# Binder mutants against a GNAT family N-acetyltransferase

The target is a GNAT family N-acetyltransferase.

Target sequence: MIVPFEPWHLVAITPQPHQIGSIRTEQHAGNIASVGAFTCLHNGQPVAIGGIVPAEKYGLVFDSGIGYAWMMISAGITHLWPEIFRATRRELHRALANYHRIEASTTFPEGERMLAMLGMRCDGHLKKFNHRGEDSSLWAITR

Starting binder sequence: SLQEDDDYEDKLALLLFIEIKTGKNFKDVTDEEFEKAMKGAKATGQFTDKILKMVREQYEKLQ

In silico complex, binder last:
């Protein structure tokens, strides 16, 4: 079931191991809620959280026209991917009214498959890009 | 046509499910892997018979 994001969702979710990071504070959850995000619940448990945030460039506060799509997702929920994909696709297309370019990055082949199905294209390969120092692919969709 | 957009979205969701279950591009999925993934997809209850048939027809055209 897709619902609006609430801060407790970020505390309760158990993400896939490659997404376990240090940034799951109550302040981070509040920042996510203020920008808007969605959560997939399964039996009342958050199993995916996703959203699109403004991409900050050069530390300036102005309309860059670029969004960044992010998702945190639990393991062992393959049967929920169709619902999560539908919600992600709808959010992506809605956000393209406000952004001329939306970017996402991933380290995993499954992530690349999802981004491709969303209609995104790989725009680059980023050395040591994530907080774990892993190489990533950069994907984008443009209006 | 919003219904046509919903059908296309559901088709993509099923293609993604199959590719994740098999670890392969759709065109490279074997018949055995396809049938197993389709059985799993049906078991989710998230796909209509229309969408299952649509994807099966697409797979058969690639073979």
């Amino acid at each position: 079931m897709i619902v609006p994001f609430e801060p407790w969702h970020l505390v309760a979710i158990t993400p896939q191991p490659h997404q376990i990071g240090s940034i799951r504070t109550e302040q981070h959850a509040g920042n996510i809620a203020s920008v808007g995000a969605f959560t997939c619940l399964h039996n009342g448990q958050p199993v995916a959280i996703g959203g699109i945030v403004p991409a900050e460039k050069y530390g300036l506060v102005f309309d860059s026209g670029i969004g960044y799509a992010w998702m945190m997702i639990s393991a062992g929920i393959t049967h929920l991917w169709p619902e999560i994909f539908r919600a992600t696709r709808r959010e992506l297309h809605r956000a393209l009214a406000n952004y001329h370019r939306i970017e996402a990055s991933t380290t995993f082949p499954e992530g690349e498959r999802m981004l491709a199905m969303l209609g995104m294209r790989c725009d680059g390969h980023l050395k040591k890009f994530n907080h774990r120092g892993e190489d990533s692919s950069l994907w984008a969709i443009t209006r | 046509s919003l219904q046509e957009d919903d059908d296309y979205e559901d088709k993509l969701a099923l293609l993604l499910f199959i590719e994740i279950k098999t670890g392969k591009n759709f065109k490279d999925v074997t018949d055995e892997e396809f049938e197993k993934a389709m059985k799993g997809a049906k078991a989710t209850g998230q796909f209509t018979d229309k969408i299952l048939k649509m994807v099966r027809e697409q797979y058969e055209k690639l073979q």

All structures and binding changes described here are computed predictions, and none has been checked by measurement.

## 1. Glu9 to Tyr and Lys24 to Tyr

Q: How does predicted affinity change with the binder mutations Glu9 to Tyr and Lys24 to Tyr?

A: It falls sharply, so the starting design stays. Glu9, on the binder's first helix, forms salt bridges with target Arg89 and Arg90, while the backbone of loop residue Lys24 hydrogen-bonds to target Arg113. The mutant cannot be placed reliably on the target. Losing the charge pairing is a plausible cause, but the two mutations are not tested separately.

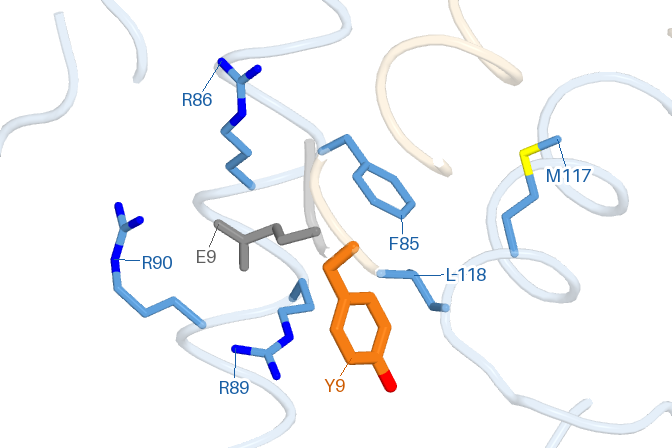
Binder Glu9 to Tyr, with the old side chain in gray, the new one in orange and target residues, including Arg86, Arg89 and Arg90, in blue. Only one of the repeated predictions is pictured each time, with dashes for its possible hydrogen bonds; the text goes by what most predictions agree on, which may be fewer bonds.

## 2. Leu15 to Phe and Thr44 to Gln

Q: Are Leu15 to Phe and Thr44 to Gln, taken together, neutral for predicted binding?

A: No, they are highly detrimental. Binder Leu15, on the first helix, rests against target Met117, and Thr44, on the second, against target His79. Both replacements are larger and may fit poorly, though the mutant's position is too uncertain to blame either one.

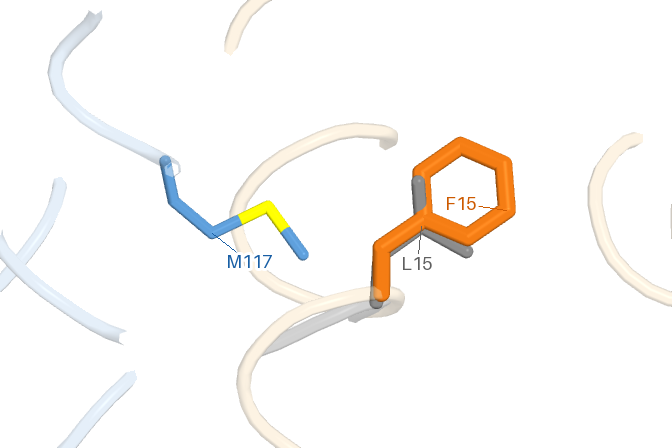
Leu15 to Phe beside target Met117, with the mutant overlaid on the earlier design's pose.

## 3. Asn25 to Leu

Q: Should the Asn25 to Leu mutant be expected to bind worse than the best design so far?

A: Yes, it is predicted to bind worse. Asn25, in the loop after the binder's first helix, hydrogen-bonds to target Arg113. A leucine side chain cannot make that bond, which may explain the loss, although no dependable model of the mutant complex emerges.

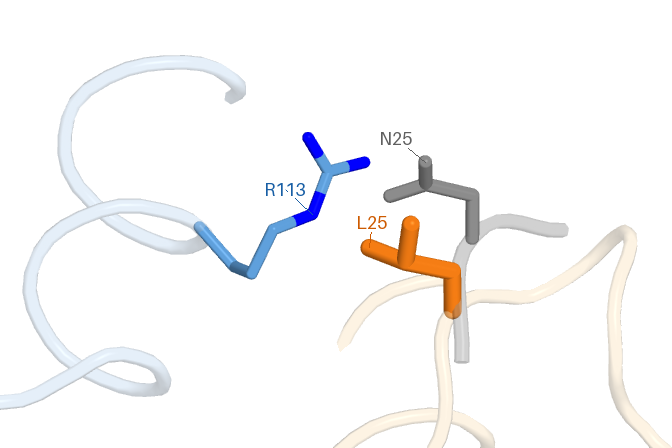
Asn25 to Leu beside target Arg113.

## 4. Gln46 to Glu

Q: Does Gln46 to Glu compromise predicted binding?

A: Yes, severely. Binder Gln46, in a loop, hydrogen-bonds to the target backbone at His79 and Glu83 and touches Pro82, while its own backbone bonds to target Arg86. The mutant's placement is uncertain. Glutamate has nearly the same shape but cannot donate a side-chain hydrogen bond, and its charge may be unwelcome near target Glu83.

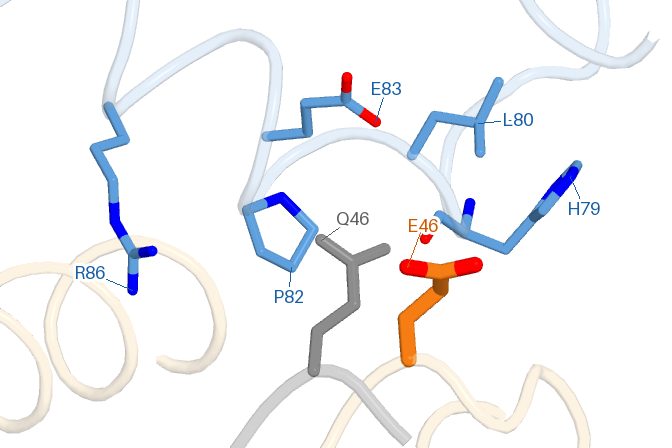
Gln46 to Glu among target His79, Pro82, Glu83 and Arg86.

## 5. Lys21 to His and Phe47 to Glu

Q: What happens to predicted affinity with Lys21 to His and Phe47 to Glu?

A: It drops steeply, leaving no trustworthy bound arrangement. Binder Lys21, on the first helix, only grazes target Thr78, whereas loop residue Phe47 lies against target Pro82. Replacing that nonpolar contact with a charge seems the likelier problem, but the histidine could also contribute.

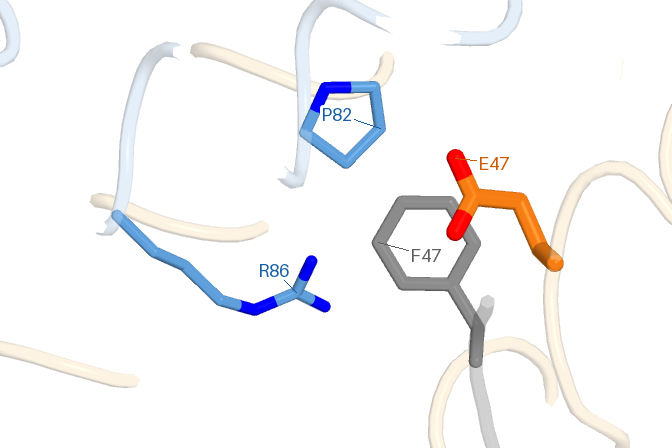
Phe47 to Glu near target Pro82 and Arg86, with the mutant overlaid on the earlier design's pose.

## 6. Glu19 to Trp

Q: Is Glu19 to Trp a neutral change for predicted binding?

A: No, it is strongly detrimental. Glu19, on the binder's first helix, forms a salt bridge with target Arg113 and touches Met117. Tryptophan removes the charge and adds a large, rigid ring system that may crowd this spot. Its own contacts cannot be modelled with confidence.

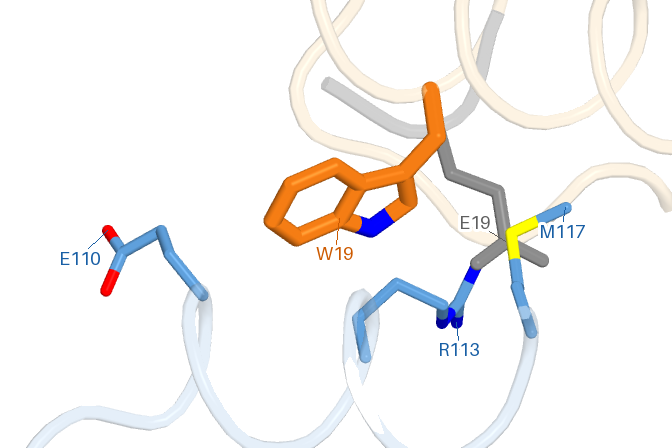
Glu19 to Trp near target Glu110, Arg113 and Met117.

## 7. Lys21 to Ala

Q: Is the Lys21 to Ala mutant expected to bind worse than the best design so far?

A: No, it is expected to bind better, and Ala21 is carried forward. Like the lysine, the alanine hardly reaches target Thr78. Nearby, binder Ile20 gains contact with Thr78, while Gln46 loses its contact with target Pro82. Alanine favors helices and may help the end of the first helix settle, so the benefit is probably indirect.

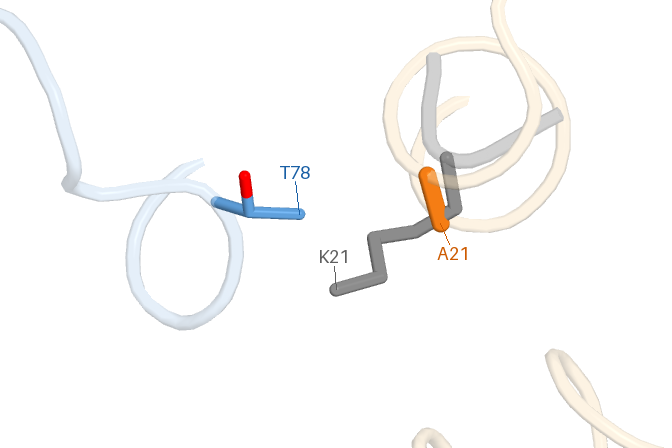
Lys21 to Ala beside target Thr78.

## 8. Phe47 to Val

Q: Does Phe47 to Val weaken predicted binding relative to the design carrying Ala21?

A: Yes, by a wide margin. The ring of binder Phe47 offers target Pro82 a broad nonpolar face. Valine is also nonpolar but is probably too short to replace it, although the mutant has no reliable bound structure to confirm this.

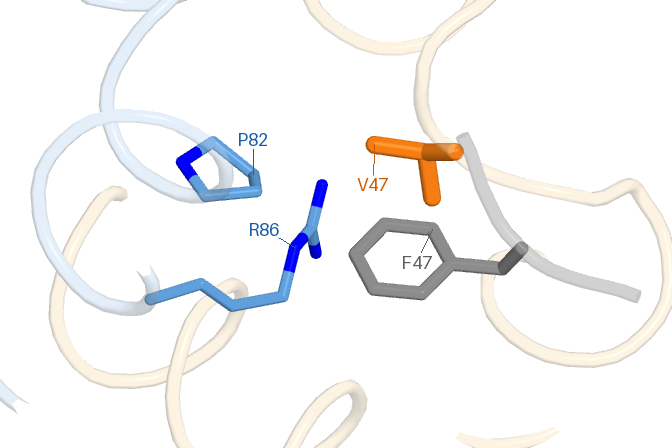
Phe47 to Val near target Pro82 and Arg86.

## 9. Leu12 to Val and Glu19 to Thr

Q: How does predicted affinity respond to Leu12 to Val and Glu19 to Thr?

A: It falls a long way. Binder Leu12 sits against target Phe85, and Glu19 pairs with target Arg113. Both replacements are shorter and branch close to the backbone, which could cost reach and destabilize the first helix. The mutant's placement is unresolved, and so is each mutation's share of the loss.

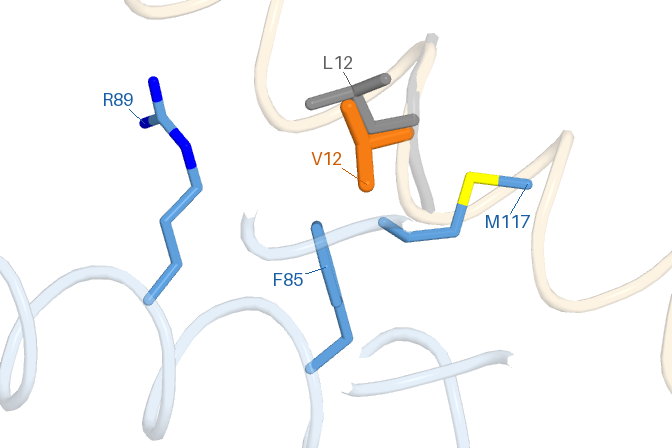
Leu12 to Val near target Phe85, Arg89 and Met117, with the mutant overlaid on the earlier design's pose.

## 10. Phe17 to Tyr

Q: Is Phe17 to Tyr neutral as far as predicted binding goes?

A: No, it is beneficial, and Tyr17 joins Ala21 in the best design so far. On the binder's first helix, Phe17 contacts target Thr78 and Pro82. Tyrosine keeps both and also reaches target His79, with which binder Thr44 regains contact. The hydroxyl seems to extend the ring toward a polar neighbor without sacrificing the existing fit.

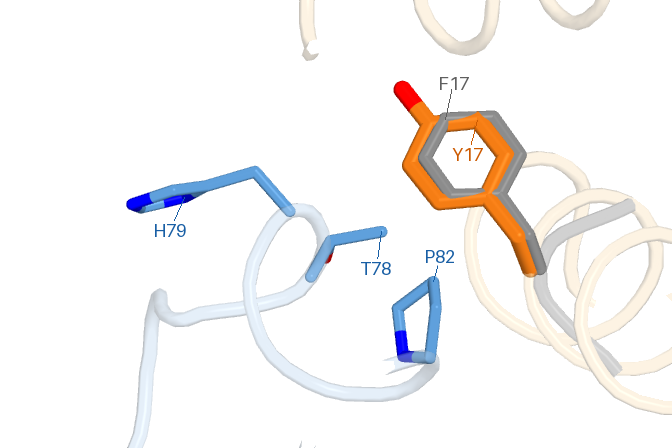
Phe17 to Tyr among target Thr78, His79 and Pro82.

## 11. Glu19 to Gln

Q: Should Glu19 to Gln give weaker predicted binding than the best design so far?

A: Yes, much weaker, so Glu19 stays. Glutamine still lies against target Arg113 but cannot form the salt bridge, and the backbone of binder Lys24 loses its hydrogen bond to that arginine. Binder Leu12 gains contact with target Met117, and Gln46 with target Pro82, but these apparently do not make up for the polar losses.

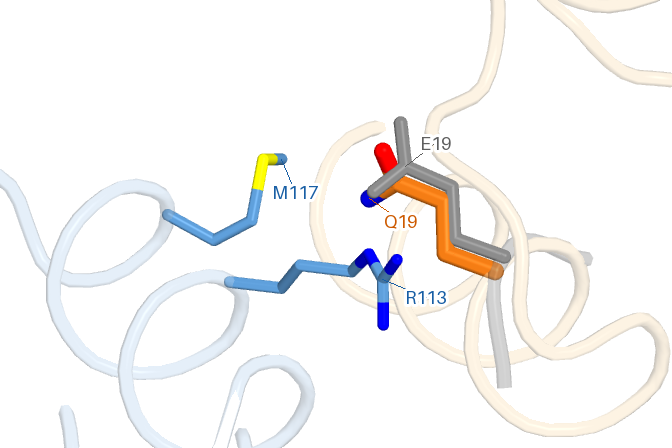
Glu19 to Gln beside target Arg113 and Met117.

## 12. Gln46 to Arg

Q: Does Gln46 to Arg compromise predicted binding?

A: Yes, greatly. In the best design so far, binder Gln46 hydrogen-bonds to the backbone of target His79 and to target Arg86. Arginine is longer and may be repelled by Arg86, though its position cannot be established. Since glutamate also fares badly, this site appears to suit a neutral amide better than either charge.

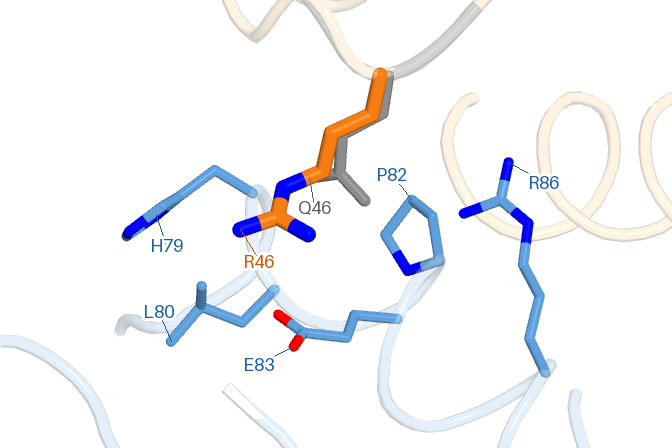
Gln46 to Arg near target His79, Glu83 and Arg86, with the mutant overlaid on the earlier design's pose.

## 13. Phe47 to Leu

Q: What does Phe47 to Leu do to predicted affinity?

A: It lowers it sharply, and no convincing complex is obtained. Leucine is larger than valine, yet it too fails to stand in for binder Phe47 against target Pro82. Aromatic rings often stack well on proline, so the flat ring may matter beyond its nonpolar character.

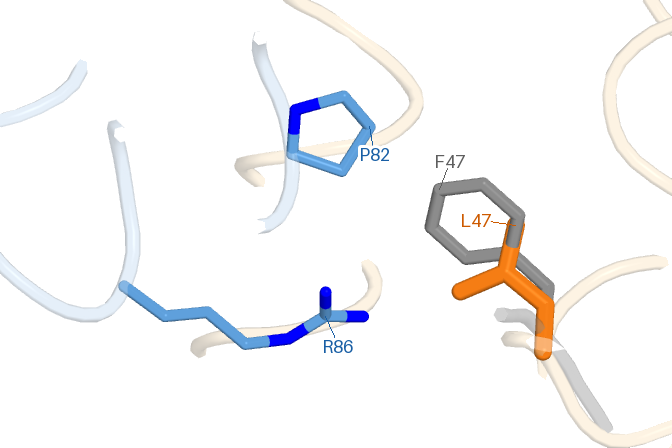
Phe47 to Leu near target Pro82 and Arg86, with the mutant overlaid on the earlier design's pose.

## 14. Thr44 to Phe

Q: Is Thr44 to Phe a neutral mutation for predicted binding?

A: No, it is detrimental. At this position on the binder's second helix, threonine and phenylalanine both touch target His79, and nothing changes elsewhere. The contacts do not explain the decline.

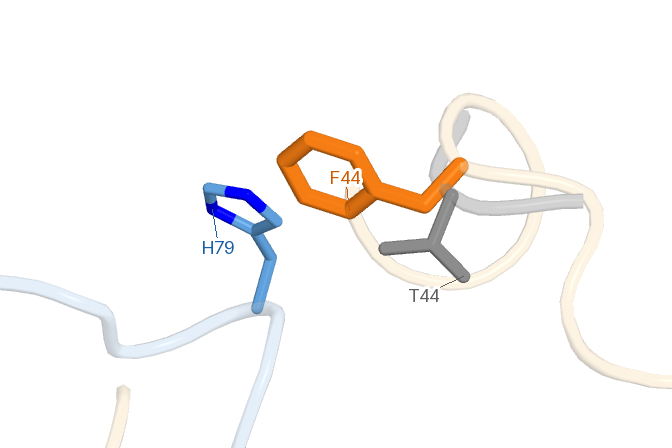
Thr44 to Phe beside target His79.

## 15. Asn25 to Gln

Q: Would the Asn25 to Gln mutant be expected to bind worse than the best design so far?

A: Yes, the prediction is far worse. Binder Asn25 hydrogen-bonds to target Arg113, whereas glutamine merely leans on it. Arg113 also loses its bond to the backbone of binder Gly23 and its packing with binder Glu19, and Leu15 parts from target Met117. Binder Ala13 does gain contact with target Arg86. One extra methylene seems enough to upset the loop's fit around Arg113.

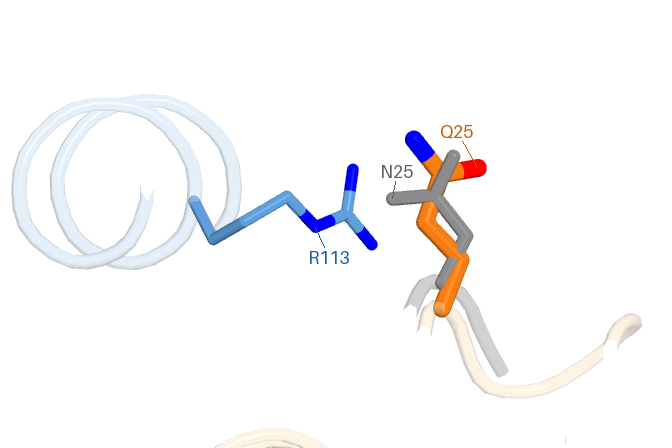
Asn25 to Gln beside target Arg113.

## 16. Asp5 to Glu and Leu15 to Met

Q: Do Asp5 to Glu and Leu15 to Met together compromise predicted binding?

A: No, they improve it, and both first-helix mutations are kept. Binder Asp5 scarcely reaches target Arg89, but the longer glutamate forms a salt bridge with it. Met15 touches target Met117 as leucine does. The gain comes even though binder Thr44 loses contact with target His79 and Gln46 loses its hydrogen bonds to target Arg86. The new salt bridge is an appealing explanation, but neither mutation is tested alone.

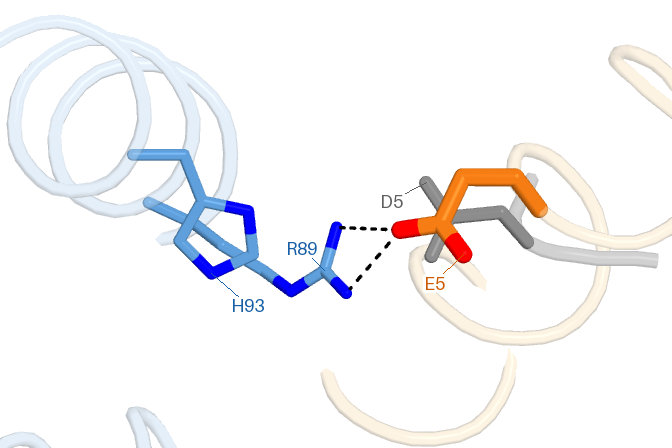
Asp5 to Glu near target Arg89 and His93.

## 17. Glu19 to Gln

Q: With Glu5 and Met15 now in the binder, how does Glu19 to Gln change predicted affinity?

A: Predicted affinity rises, and Gln19 is carried forward. Glu19 forms a salt bridge with target Arg113 and touches Met117, while glutamine simply rests against Arg113. Binder Leu16 gains contact with target Trp81.

The same mutation is strongly unfavorable in mutant 11, so its effect depends on the surrounding sequence. Met15, one helical turn away, or the added salt bridge at Glu5 may let the helix trade a charge pair for closer nonpolar packing.

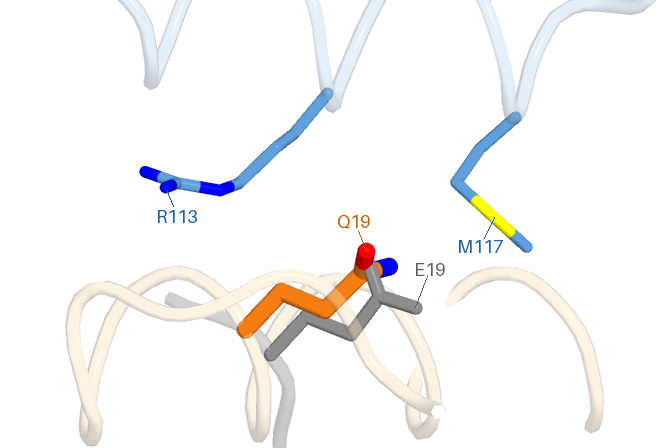
Glu19 to Gln beside target Arg113 and Met117.

## 18. Leu16 to Phe and Asn25 to Asp

Q: Is the combination of Leu16 to Phe and Asn25 to Asp neutral for predicted binding?

A: No, it is detrimental. Binder Leu16 nestles among target Trp81, Phe85, Arg113, Met114 and Met117, and phenylalanine gives up Arg113 and Met117. Asp25 turns a hydrogen bond with target Arg113 into a salt bridge. Binder Glu9, Leu12 and Ala13 gain packing with target Arg90, Arg89 and Arg86, respectively, while Tyr17 loses target His79. The bulkier ring may tilt the helix, but either mutation could be responsible.

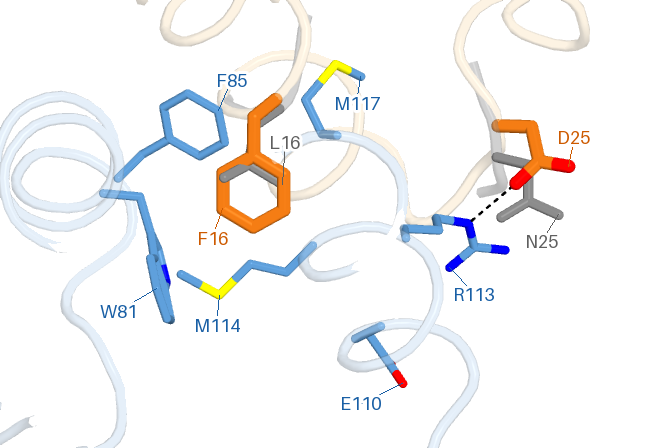
Leu16 to Phe and Asn25 to Asp among target Trp81, Phe85, Arg113, Met114 and Met117.

## 19. Asp10 to Tyr

Q: Should the Asp10 to Tyr mutant be expected to bind worse than the best design so far?

A: Yes, it is predicted to bind much worse, so Asp10 stays. This first-helix residue forms a salt bridge with target Arg86. Tyrosine hydrogen-bonds to that arginine and lies against it, but carries no charge. Binder Leu12 and Ala13 gain contact with target Arg89 and Arg86, respectively, while Glu9 loses its packing against Arg89. The charge pair appears to be worth more than the added surface.

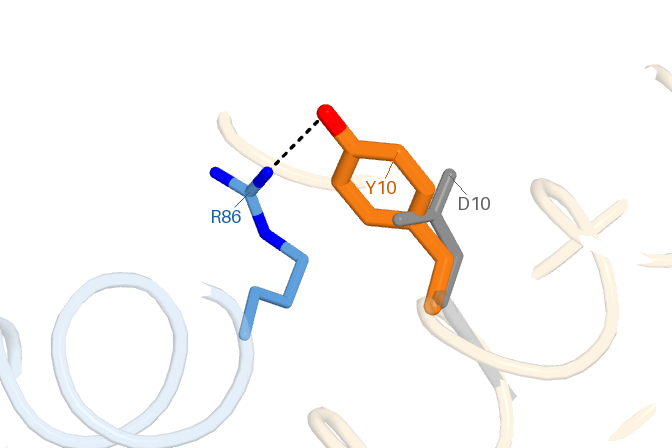
Asp10 to Tyr beside target Arg86.

## What the target wants from a binder

The best design overall is mutant 17, which carries Asp5 to Glu, Leu15 to Met, Phe17 to Tyr, Glu19 to Gln and Lys21 to Ala. It is predicted to bind far better than the starting design, and its interface is modelled with confidence.

Final binder sequence: SLQEEDDYEDKLALMLYIQIATGKNFKDVTDEEFEKAMKGAKATGQFTDKILKMVREQYEKLQ

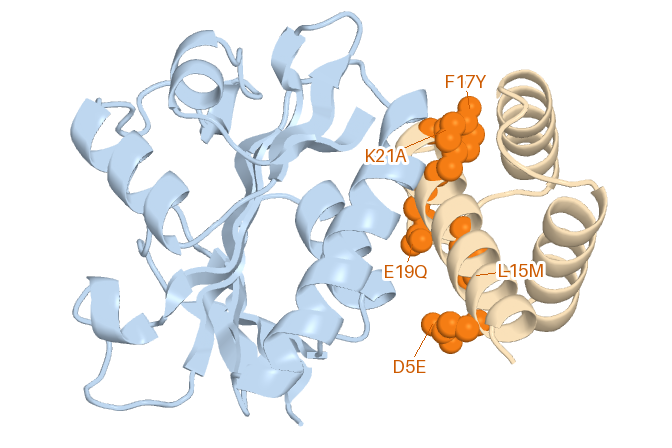
The whole final complex, with the target in pale blue, the binder in pale orange and the side chains that differ from the start as orange spheres.

The predictions favor a first helix that begins with acidic side chains. Binder Glu5, Glu9 and Asp10 pair with the cluster of target Arg86, Arg89 and Arg90, and mutants with tyrosine at position 9 or 10 fare badly.

Further along, they favor nonpolar side chains of modest size. Binder Leu12, Ala13, Met15, Leu16 and Ile20 cover the patch around target Trp81, Pro82, Phe85, Met114 and Met117. Tyrosine at binder position 17 extends the contact to target His79, and alanine does better than lysine at position 21. At position 19, glutamine beats glutamate only in the design with Glu5 and Met15, and tryptophan is disfavored in the starting design.

In the binder's loops, the predictions favor exact shapes: Asn25 and the Gly23 backbone for hydrogen bonds to target Arg113, Gln46 for the backbone of target His79, and the Phe47 ring for target Pro82. They argue against leucine or glutamine at position 25, either charge at 46 and smaller aliphatic side chains at 47, as well as phenylalanine at position 44 on the second helix.